Side chains at the interface of an antibody Fv and an ABM domain protein

The target is an ABM domain-containing protein from Rhizobiaceae, or possibly one domain of it, with this sequence: MVYIIAYLTAHAGKGDEVVALTTPLIEATLKEAGCVSYELYRKPTDPDALVFVETWKDRAAIDAHFAEPHLKAFQTAAANLLASARVEIVHPEKIEVV

The site combines a helical surface with neighboring strands. The binder is an antibody Fv that starts as: VH: QVQLVQSGAEVKKPGASVKVSCKASGYGLTSDPFHWVRQAPGQGLEWMGYIDTYNGEAKYNEKFRGKATMTSDTSASTAYMELSSLRSDDTAVYYCARYWWISSGFDYWGQGTTVTVSS VL: DIVMTQSPSTLSASVGDRVTITCKASQDVSYKLAWYQQKPGKAPKLLISDGKFLQSGVPSRFSGSGSGTEFTLTISSLQPDDFATYFCQQSRLPPYTFGQGTKLEIK

Modelled complex:
């Protein structure tokens, strides 16, 4: 299982517009065979700061996801609304549930 | 939109060092790392490594470990690459490059910095 | 290191021709393959990302296909502006290696 942590910072006051664009992205991504979870969260103190926390079966599933038209469509639509985006692929050593 | 502007051409003697800069400017989304790519005269392209401006970590192609040192000044939106102990076979054009966002290819390239090492 | 091998190394063609350039990876790179165009004295220009996605402002006569270890770049009807050197690059595993290049020359 591999994680993606994707940090998105919208331009000032554009957070709601970015969130609105994520609905079709989330719906399509959850249909990908390799997607285990795909969750968008928003920082309580900054509505323009967003994070995706995602889990994928393996790295090949992530590579396939990055080639999907629905991700490319979101990137194109959101590009002028975002001030920054950082995507980290995290390979956990182990997962311990407490 | 996004522009990468590199420092000017350099002529150096063997044994010297050189520090190339790459300044990002303009509107548009880019990933955090600045990558460096070299092209020797009449040759193809070689990926040298990157500096991740978010956490300050560099990742090197092992071929260039010890030769290149990659750093950044995030407040100036500028990446640097220093080449040490220059030899004539370090003569090349050095490019900085960045991804748009999630991409398998470099969307943004600097104009290149020609480094010439001659005795 | 993943070795990227382009074929042909040089290609002579006429305006209006359909041309195809092949890039082979020494191991699986999934979709992590880009195509670049480079003209003398200029930085490379990204044409195709993820094996198939045409970059903004790139003419639709350019297309890419493939995944895994074999990829192709196709120009459906060659134009005068297309005479350049073309490179592929994998970004699956560092070092992110380039192919040796394909020089496309006017016949």
């Amino acid at each position: 299982m591999v994680y993606i942590i994707a940090y998105l910072t919208a331009h000032a006051g554009k957070g709601d517009e970015v969130v609105a664009l994520t609905t079709p992205l989330i719906e399509a991504t959850l249909k990908e065979a390799g997607c285990v979870s795909y969750e968008l969260y928003r920082k309580p103190t900054d509505p323009d700061a967003l994070v995706f926390v995602e889990t994928w079966k393996d790295r090949a599933a992530i590579d396939a996801h990055f080639a999907e038209p629905h991700l490319k469509a979101f990137q194109t639509a959101a590009a002028n609304l975002l001030a920054s985006a950082r995507v980290e692929i995290v390979h956990p050593e182990k997962i311990e549930v407490v | 939109q996004v522009q990468l502007v590199q420092s000017g051409a350099e002529v150096k003697k063997p044994g010297a060092s050189v520090k190339v800069s790459c300044k990002a400017s303009g509107y548009g989304l880019t990933s955090d790392p600045f990558h460096w790519v070299r092209q020797a005269p009449g040759q193809g392209l070689e990926w040298m490594g990157y500096i991740d401006t978010y956490n300050g970590e560099a990742k090197y192609n092992e071929k260039f470990r010890g030769k290149a040192t990659m750093t950044s000044d995030t407040s100036a939106s500028t990446a640097y690459m220093e080449l040490s102990s220059l030899r004539s076979d370090d003569t090349a054009v050095y490019y900085c490059a960045r991804y748009w966002w999630i991409s398998s290819g470099f969307d943004y390239w600097g104009q290149g910095t020609t480094v010439t090492v001659s005795s | 290191d993943i070795v990227m091998t382009q074929s042909p190394s040089t290609l002579s063609a006429s305006v209006g021709d359909r041309v195809t350039i092949t890039c082979k990876a020494s191991q699986d790179v999934s979709y992590k393959l880009a195509w670049y165009q480079q003209k003398p004295g200029k930085a490379p220009k990204l044409l195709i990302s993820d094996g198939k996605f045409l970059q903004s402002g790139v003419p639709s006569r350019f297309s890419g296909s493939g995944s895994g270890t074999e990829f192709t770049l196709t120009i459906s009807s060659l134009q005068p502006d297309d005479f350049a050197t073309y490179f592929c690059q994998q970004s699956r595993l560092p070092p992110y290696t380039f192919g040796q290049g394909t020089k496309l020359e006017i016949k």

H: and L: mark heavy- and light-chain residues, and target residues have no prefix. Numbering runs sequentially along each chain and follows no antibody scheme. The site offers hydrophobic side chains (L8, F66, F74, L82, V87) and charged ones (R59, D63, K72, R86). Every structure and binding change here is computed, and none is measured. Each variant is built on and compared with the current lead, initially the starting design.

Q: H:D52 forms a salt bridge with R86, and H:I102 packs against F66 and V87. What does H:D52N/H:I102L do?

A: It scores far below the current lead, and no reliable binding arrangement is predicted. Asparagine removes a charge that complements R86, while leucine shifts the branch point of a packed side chain. Either could be responsible.

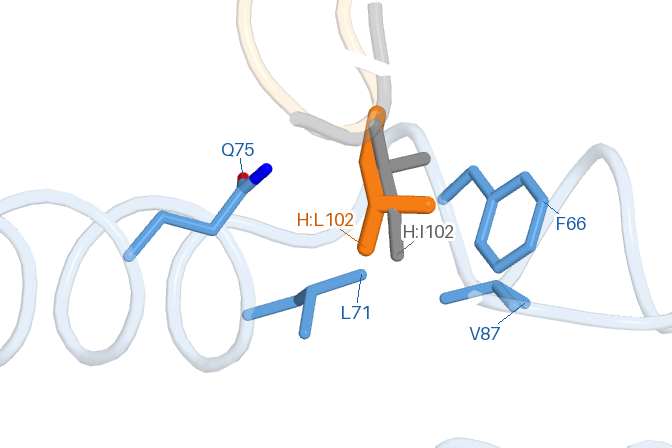
H:I102L is shown with the old side chain in gray, the new one in orange, and target residues F66, L71, Q75 and V87 in blue. In every panel, a dashed line is a polar contact in that particular model; only those that persist from model to model count as bonds in the text.

Q: H:T30 grazes A85, and H:Y54 lies against R86. How does H:T30D/H:Y54D fare?

A: The pair is computed to be highly unfavorable, leaving the Fv's placement uncertain. H:D32 and H:D52 already pair with R86, so more aspartates may crowd negative charges together while sacrificing the ring's packing.

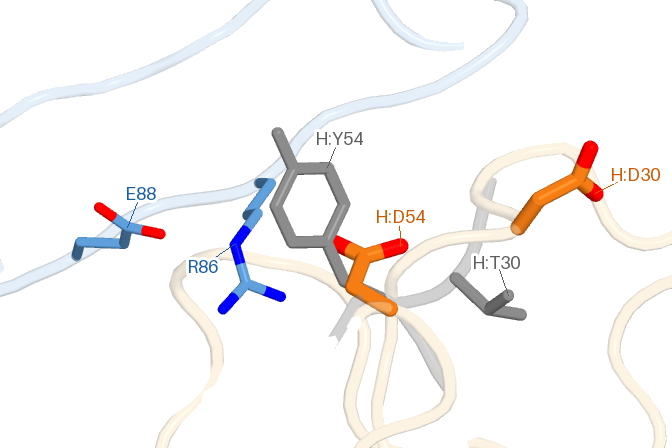
H:T30D/H:Y54D is overlaid on the earlier design's pose, near R86 and E88.

Q: H:L29 nestles against L82, S84 and A85, and L:D50 pairs with K72. What follows from H:L29F/L:D50L?

A: The variant is predicted to destabilize the complex greatly. H:F29 finds no lasting contact, and L:L50 only brushes F66 and A67. The H:D32 salt bridge to R86 and the packing of H:W100 disappear, while H:W101 and H:I102 gain backbone hydrogen bonds to Q75 and K72, respectively. Added bulk, lost charge or both seem to shift the whole interface.

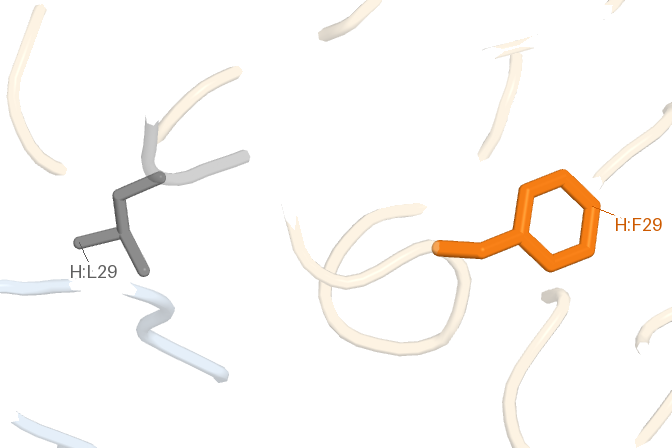
H:L29F is shown with the old binder laid onto the new pose and no target residue near enough to draw.

Q: The H:Y54 ring rests on R86. What happens with H:Y54S alone?

A: It scores below the current lead. Serine still touches R86 and adds a hydrogen bond to it, which apparently cannot replace a broad ring against arginine's flat, charged end.

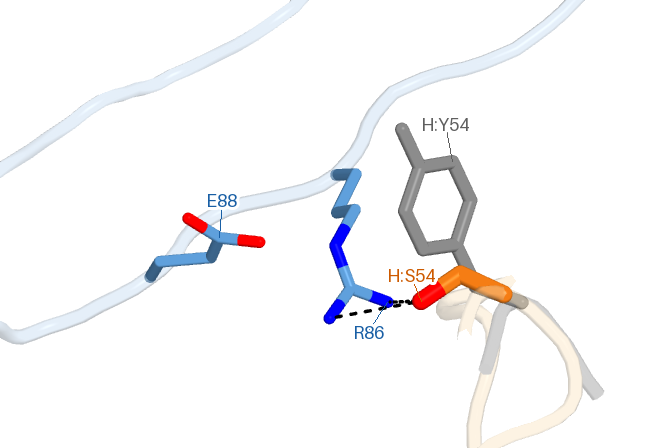
H:Y54S appears beside R86 and E88.

Q: H:W100 covers Q75 and A79, and L:S30 touches D63. What is the effect of H:W100L/L:S30N?

A: It is computed to be very unfavorable, and the complex cannot be modelled with confidence. Losing tryptophan's wide surface against the helix is a plausible cause, though the larger asparagine may also fit poorly.

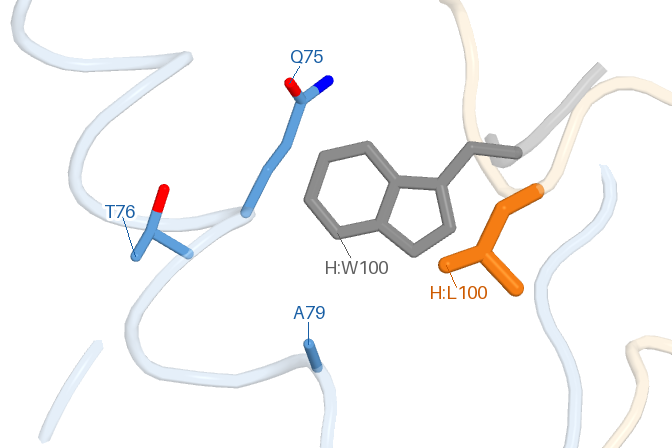
H:W100L is drawn with Q75, T76 and A79.

Q: L:F53 sits against A67 and K72. How does L:F53Y compare?

A: It scores about level with the current lead and is not kept. Tyrosine preserves the packing and hydrogen-bonds to the A67 backbone. That bond may merely repay the cost of taking the hydroxyl out of water.

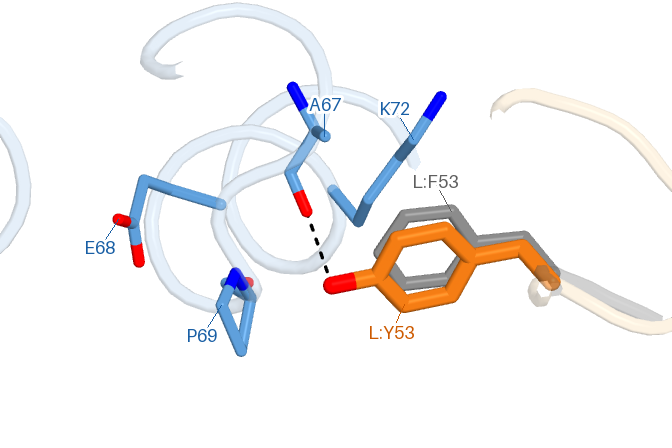
L:F53Y is shown near A67, E68, P69 and K72.

Q: H:L29 contacts L82, S84 and A85, while H:N55 just reaches R86. What does H:L29V/H:N55Q do?

A: The variant scores far below the current lead. Valine retains L82 and S84 but loses A85, glutamine stays marginal, and L:R92 stops packing against R59. Leucine's reach probably matters, although these modest changes do not fully explain so large a drop.

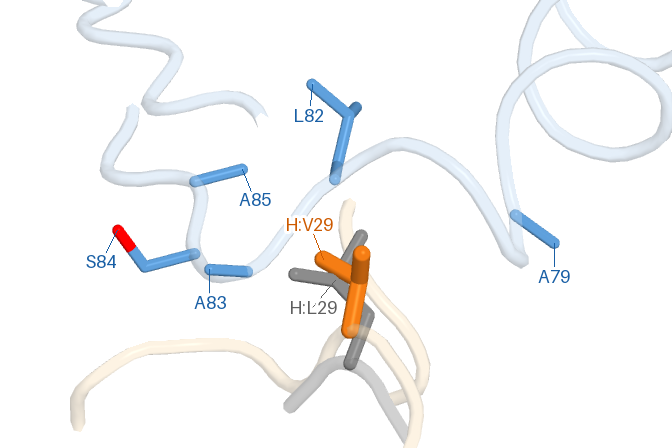
H:L29V appears with A79, L82, A83, S84 and A85.

Q: L:D50 pairs with K72. L:R92 forms a salt bridge with D63 while pressing against the similarly charged R59. What comes of L:D50E/L:R92G?

A: It is predicted to destabilize the complex severely, and no dependable pose emerges. Glutamate keeps the charge but may be too long for its place, and glycine gives up a salt bridge. This variant cannot separate the two effects.

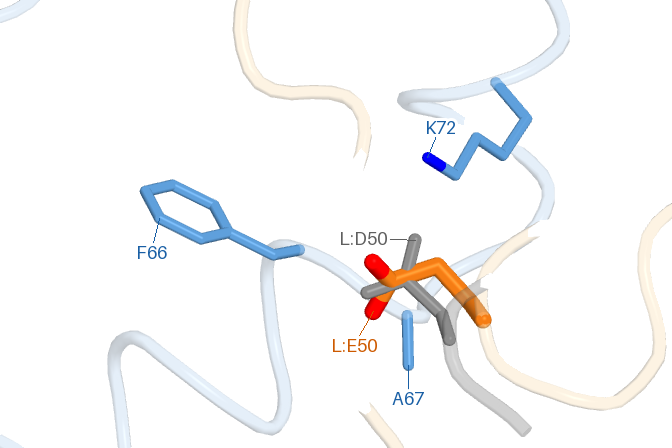
L:D50E is drawn beside F66, A67 and K72.

Q: H:I102 lies on F66 and V87, and L:K32 skims D63. How does H:I102T/L:K32A fare?

A: It scores above the current lead and takes its place. Threonine keeps the F66 contact, alanine still skims D63, and L:R92 gains packing against A60. Smaller side chains may let the Fv settle more comfortably, though the credit cannot be divided here.

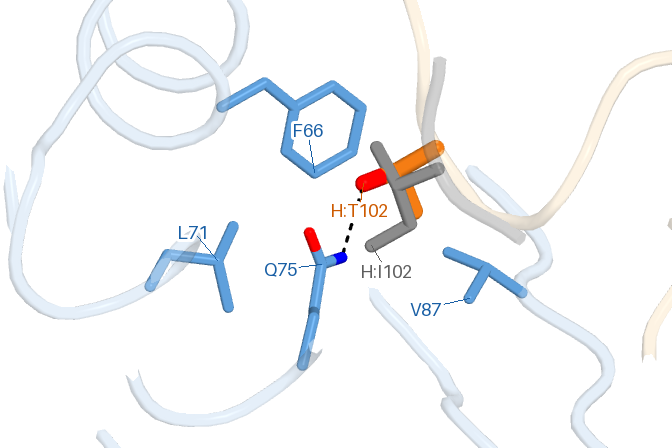
H:I102T is shown among F66, L71, Q75 and V87.

Q: H:Y99, in the third heavy-chain binding loop, makes no persistent target contact. What does H:Y99R do?

A: The replacement is computed to be favorable and is carried forward. Arginine makes no persistent contact either, and L:R92 loses its packing against A60. The contacts do not explain the gain, which might arise indirectly through loop shape or charge.

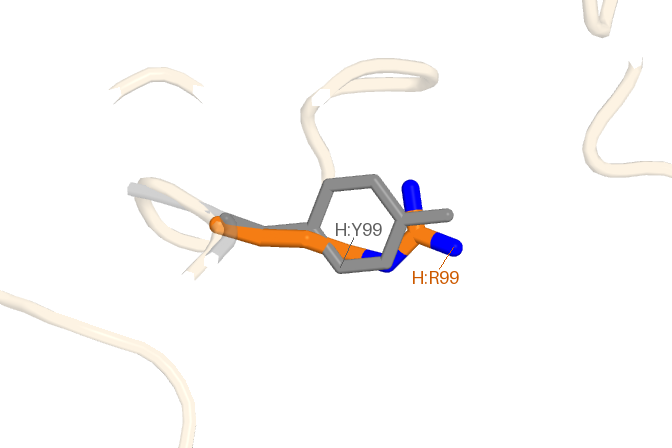
H:Y99R is shown with no target residue close enough to draw.

Q: In the current lead, H:T102 touches F66 and V87 and hydrogen-bonds to Q75. What happens on reverting it with H:T102I?

A: The reversion scores below the current lead. Isoleucine contacts F66, L71 and V87 but cannot make the side-chain hydrogen bond. Packing of L:Y31 against A64 and of L:D50 against A67 is also lost. A small polar group appears to suit this partly hydrophobic spot.

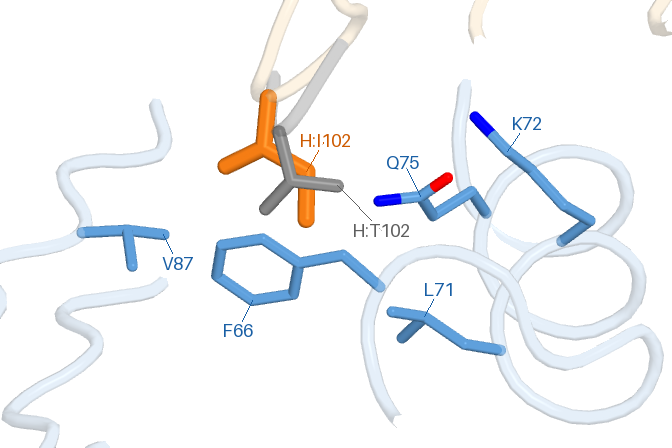
H:T102I appears with F66, L71, K72, Q75 and V87.

Q: Starting from the same threonine, with its F66, V87 and Q75 contacts, what does H:T102Y do?

A: It is computed to be strongly unfavorable. Tyrosine packs against F66, L71, Q75 and V87, and H:W101 gains a backbone hydrogen bond to Q75, but threonine's bond is gone. The ring probably crowds the site and carries its hydroxyl too far out.

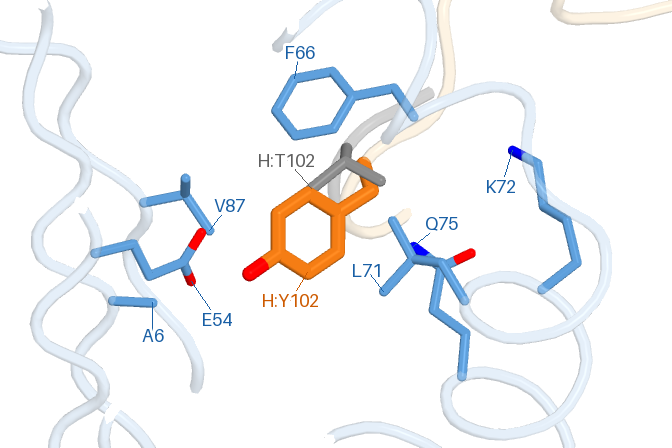
H:T102Y is drawn with surrounding target residues, including F66, L71, Q75 and V87.

Q: H:Y54 rests on R86. L:R92 pairs with D63, lies against R59 and makes a backbone hydrogen bond to that arginine. How does H:Y54F/L:R92G compare?

A: The pair is predicted to stabilize the complex and becomes the current lead. Phenylalanine maintains the R86 packing, glycine only grazes R59 and D63, and L:A32 now settles against D63. Relief of repulsion with R59 may outweigh the lost salt bridge, although H:Y54F could contribute. Glycine's success here also casts suspicion on L:D50E in the earlier pair.

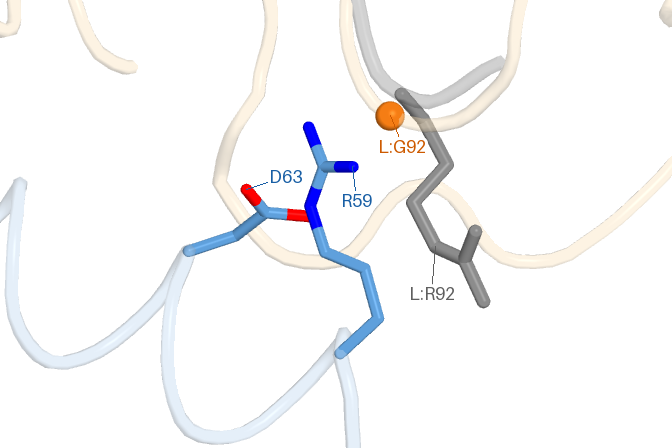
L:R92G is shown beside R59 and D63.

Q: H:W101 contacts L8, F74, Q75, L82 and A85, while framework residue L:S49 lightly touches K72. What follows from H:W101S/L:S49E?

A: The variant scores far below the current lead. H:S101 contacts only V87, and H:D32 loses packing against R86. L:E49 gains a salt bridge to K72, which likely cannot compensate for uncovering the hydrophobic patch beneath tryptophan.

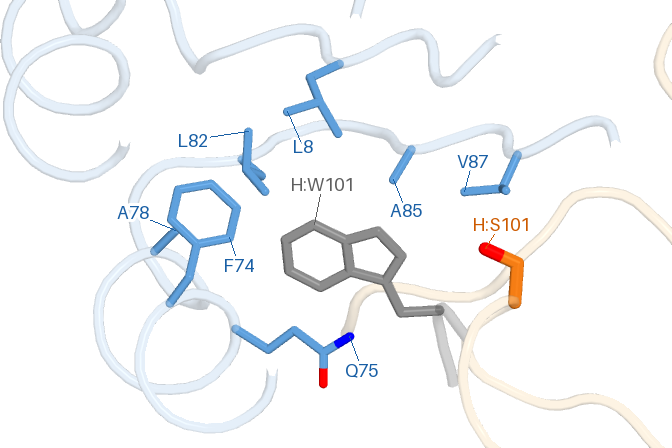
H:W101S appears with L8, F74, Q75, A78, L82, A85 and V87.

Q: L:G92 makes only glancing contact with R59 and D63. What is the effect of L:G92K?

A: It is computed to be unfavorable. Lysine forms a salt bridge with D63 and a backbone hydrogen bond to R59, but L:S30 loses its hydrogen bond and packing with A60, and L:A32 its packing with D63. A long, positive side chain here seems to disturb its neighbors' fit.

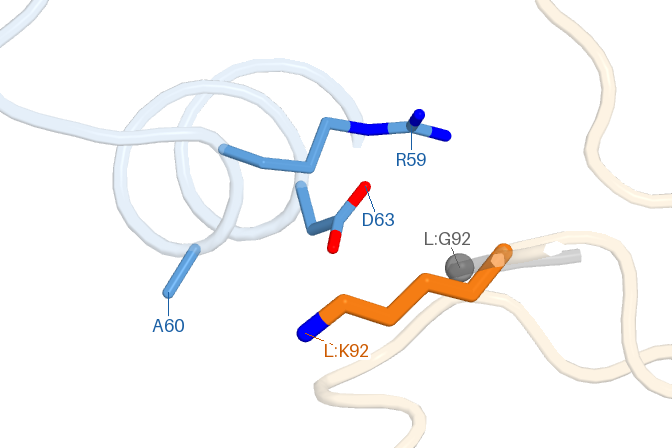
L:G92K is drawn near R59, A60 and D63.

Q: L:A32 sits against D63, while L:D50 touches A67 and forms its salt bridge with K72. How does L:A32Y/L:D50Y fare?

A: It is predicted to destabilize the complex greatly. L:Y32 hydrogen-bonds to R59 and D63, both rings reach F66, and new contacts appear elsewhere. However, the K72 salt bridge vanishes, as do the hydrogen bonds from L:S30 to A60 and L:S91 to R59. The bulky rings probably displace the light chain.

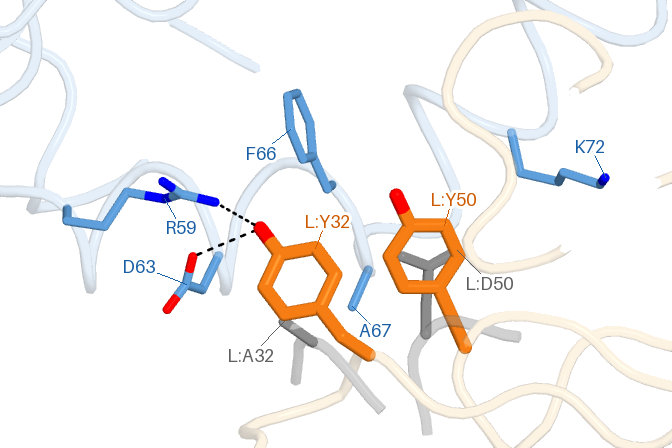
L:A32Y/L:D50Y is shown with R59, D63, F66, A67 and K72.

Q: L:F53 lies against A67 and K72. What does L:F53T do?

A: The replacement is computed to be roughly neutral, so the current lead stays. Threonine holds on to K72 but not A67. Together with the tyrosine result, this suggests a tolerant position that does not need a ring.

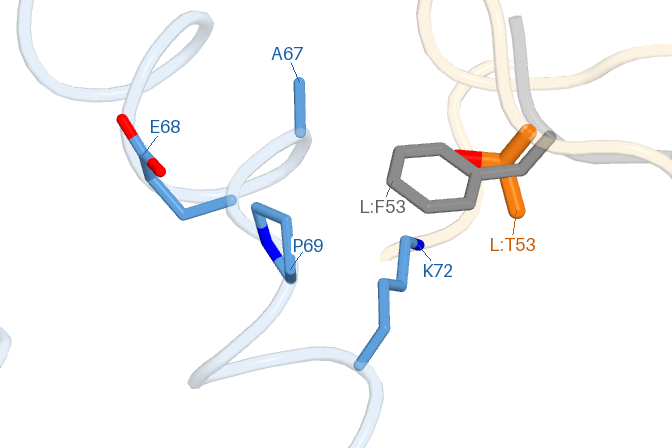
L:F53T appears beside A67, E68, P69 and K72.

Q: H:T102 touches F66 and V87 and bonds to Q75, while L:G92 brushes R59 and D63. What happens with the double reversion H:T102I/L:G92R?

A: It scores far below the current lead. Isoleucine keeps the packing without the hydrogen bond. Arginine regains the D63 salt bridge but puts positive charge beside R59, and the same L:S30 and L:A32 contacts are lost as with lysine. Given the single replacements at these positions, both reversions probably contribute.

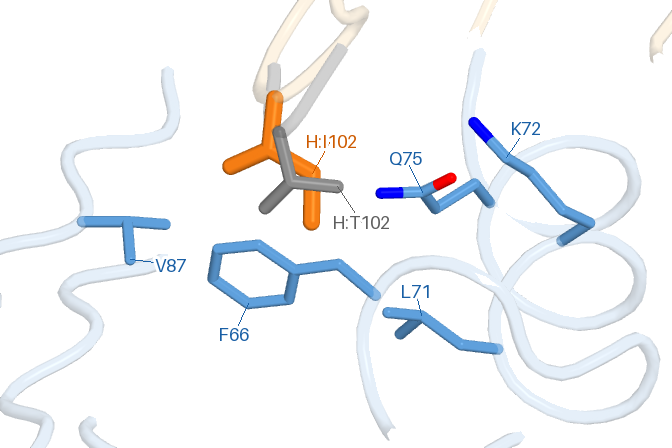
H:T102I is drawn among F66, L71, K72, Q75 and V87.

The best design overall carries H:Y54F/H:Y99R/H:I102T/L:K32A/L:R92G. It scores far above the start and has a confidently predicted interface. Its sequence is: VH: QVQLVQSGAEVKKPGASVKVSCKASGYGLTSDPFHWVRQAPGQGLEWMGYIDTFNGEAKYNEKFRGKATMTSDTSASTAYMELSSLRSDDTAVYYCARRWWTSSGFDYWGQGTTVTVSS VL: DIVMTQSPSTLSASVGDRVTITCKASQDVSYALAWYQQKPGKAPKLLISDGKFLQSGVPSRFSGSGSGTEFTLTISSLQPDDFATYFCQQSGLPPYTFGQGTKLEIK

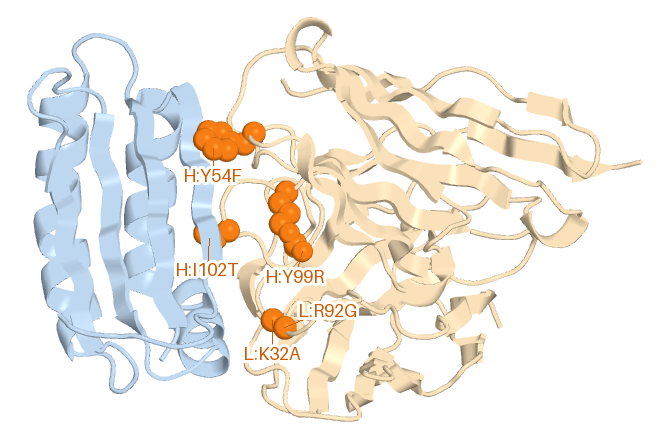
The whole final complex is shown with the target in pale blue, the binder in pale orange, and side chains that differ from the start as orange spheres.

Against this target, the predictions favor tryptophan at H:101 over the patch around L8, F74 and L82, another at H:100 against Q75, and leucine at H:29 beside L82, S84 and A85. They also favor aspartates at H:32 and H:52 facing R86, and at L:50 facing K72. These preferences are inferred from contacts and paired replacements.

Single replacements more directly support an aromatic ring at H:54 against R86, a small hydrogen-bonding threonine at H:102 near Q75, glycine over lysine at L:92 and, for unclear reasons, arginine at H:99. Small residues at L:30 and L:32 fit closely against the helix around D63, while L:53 accepts some variety. The predictions argue against bulk at H:102, long positive side chains at L:92, and trading established packing for an extra salt bridge or hydrogen bond.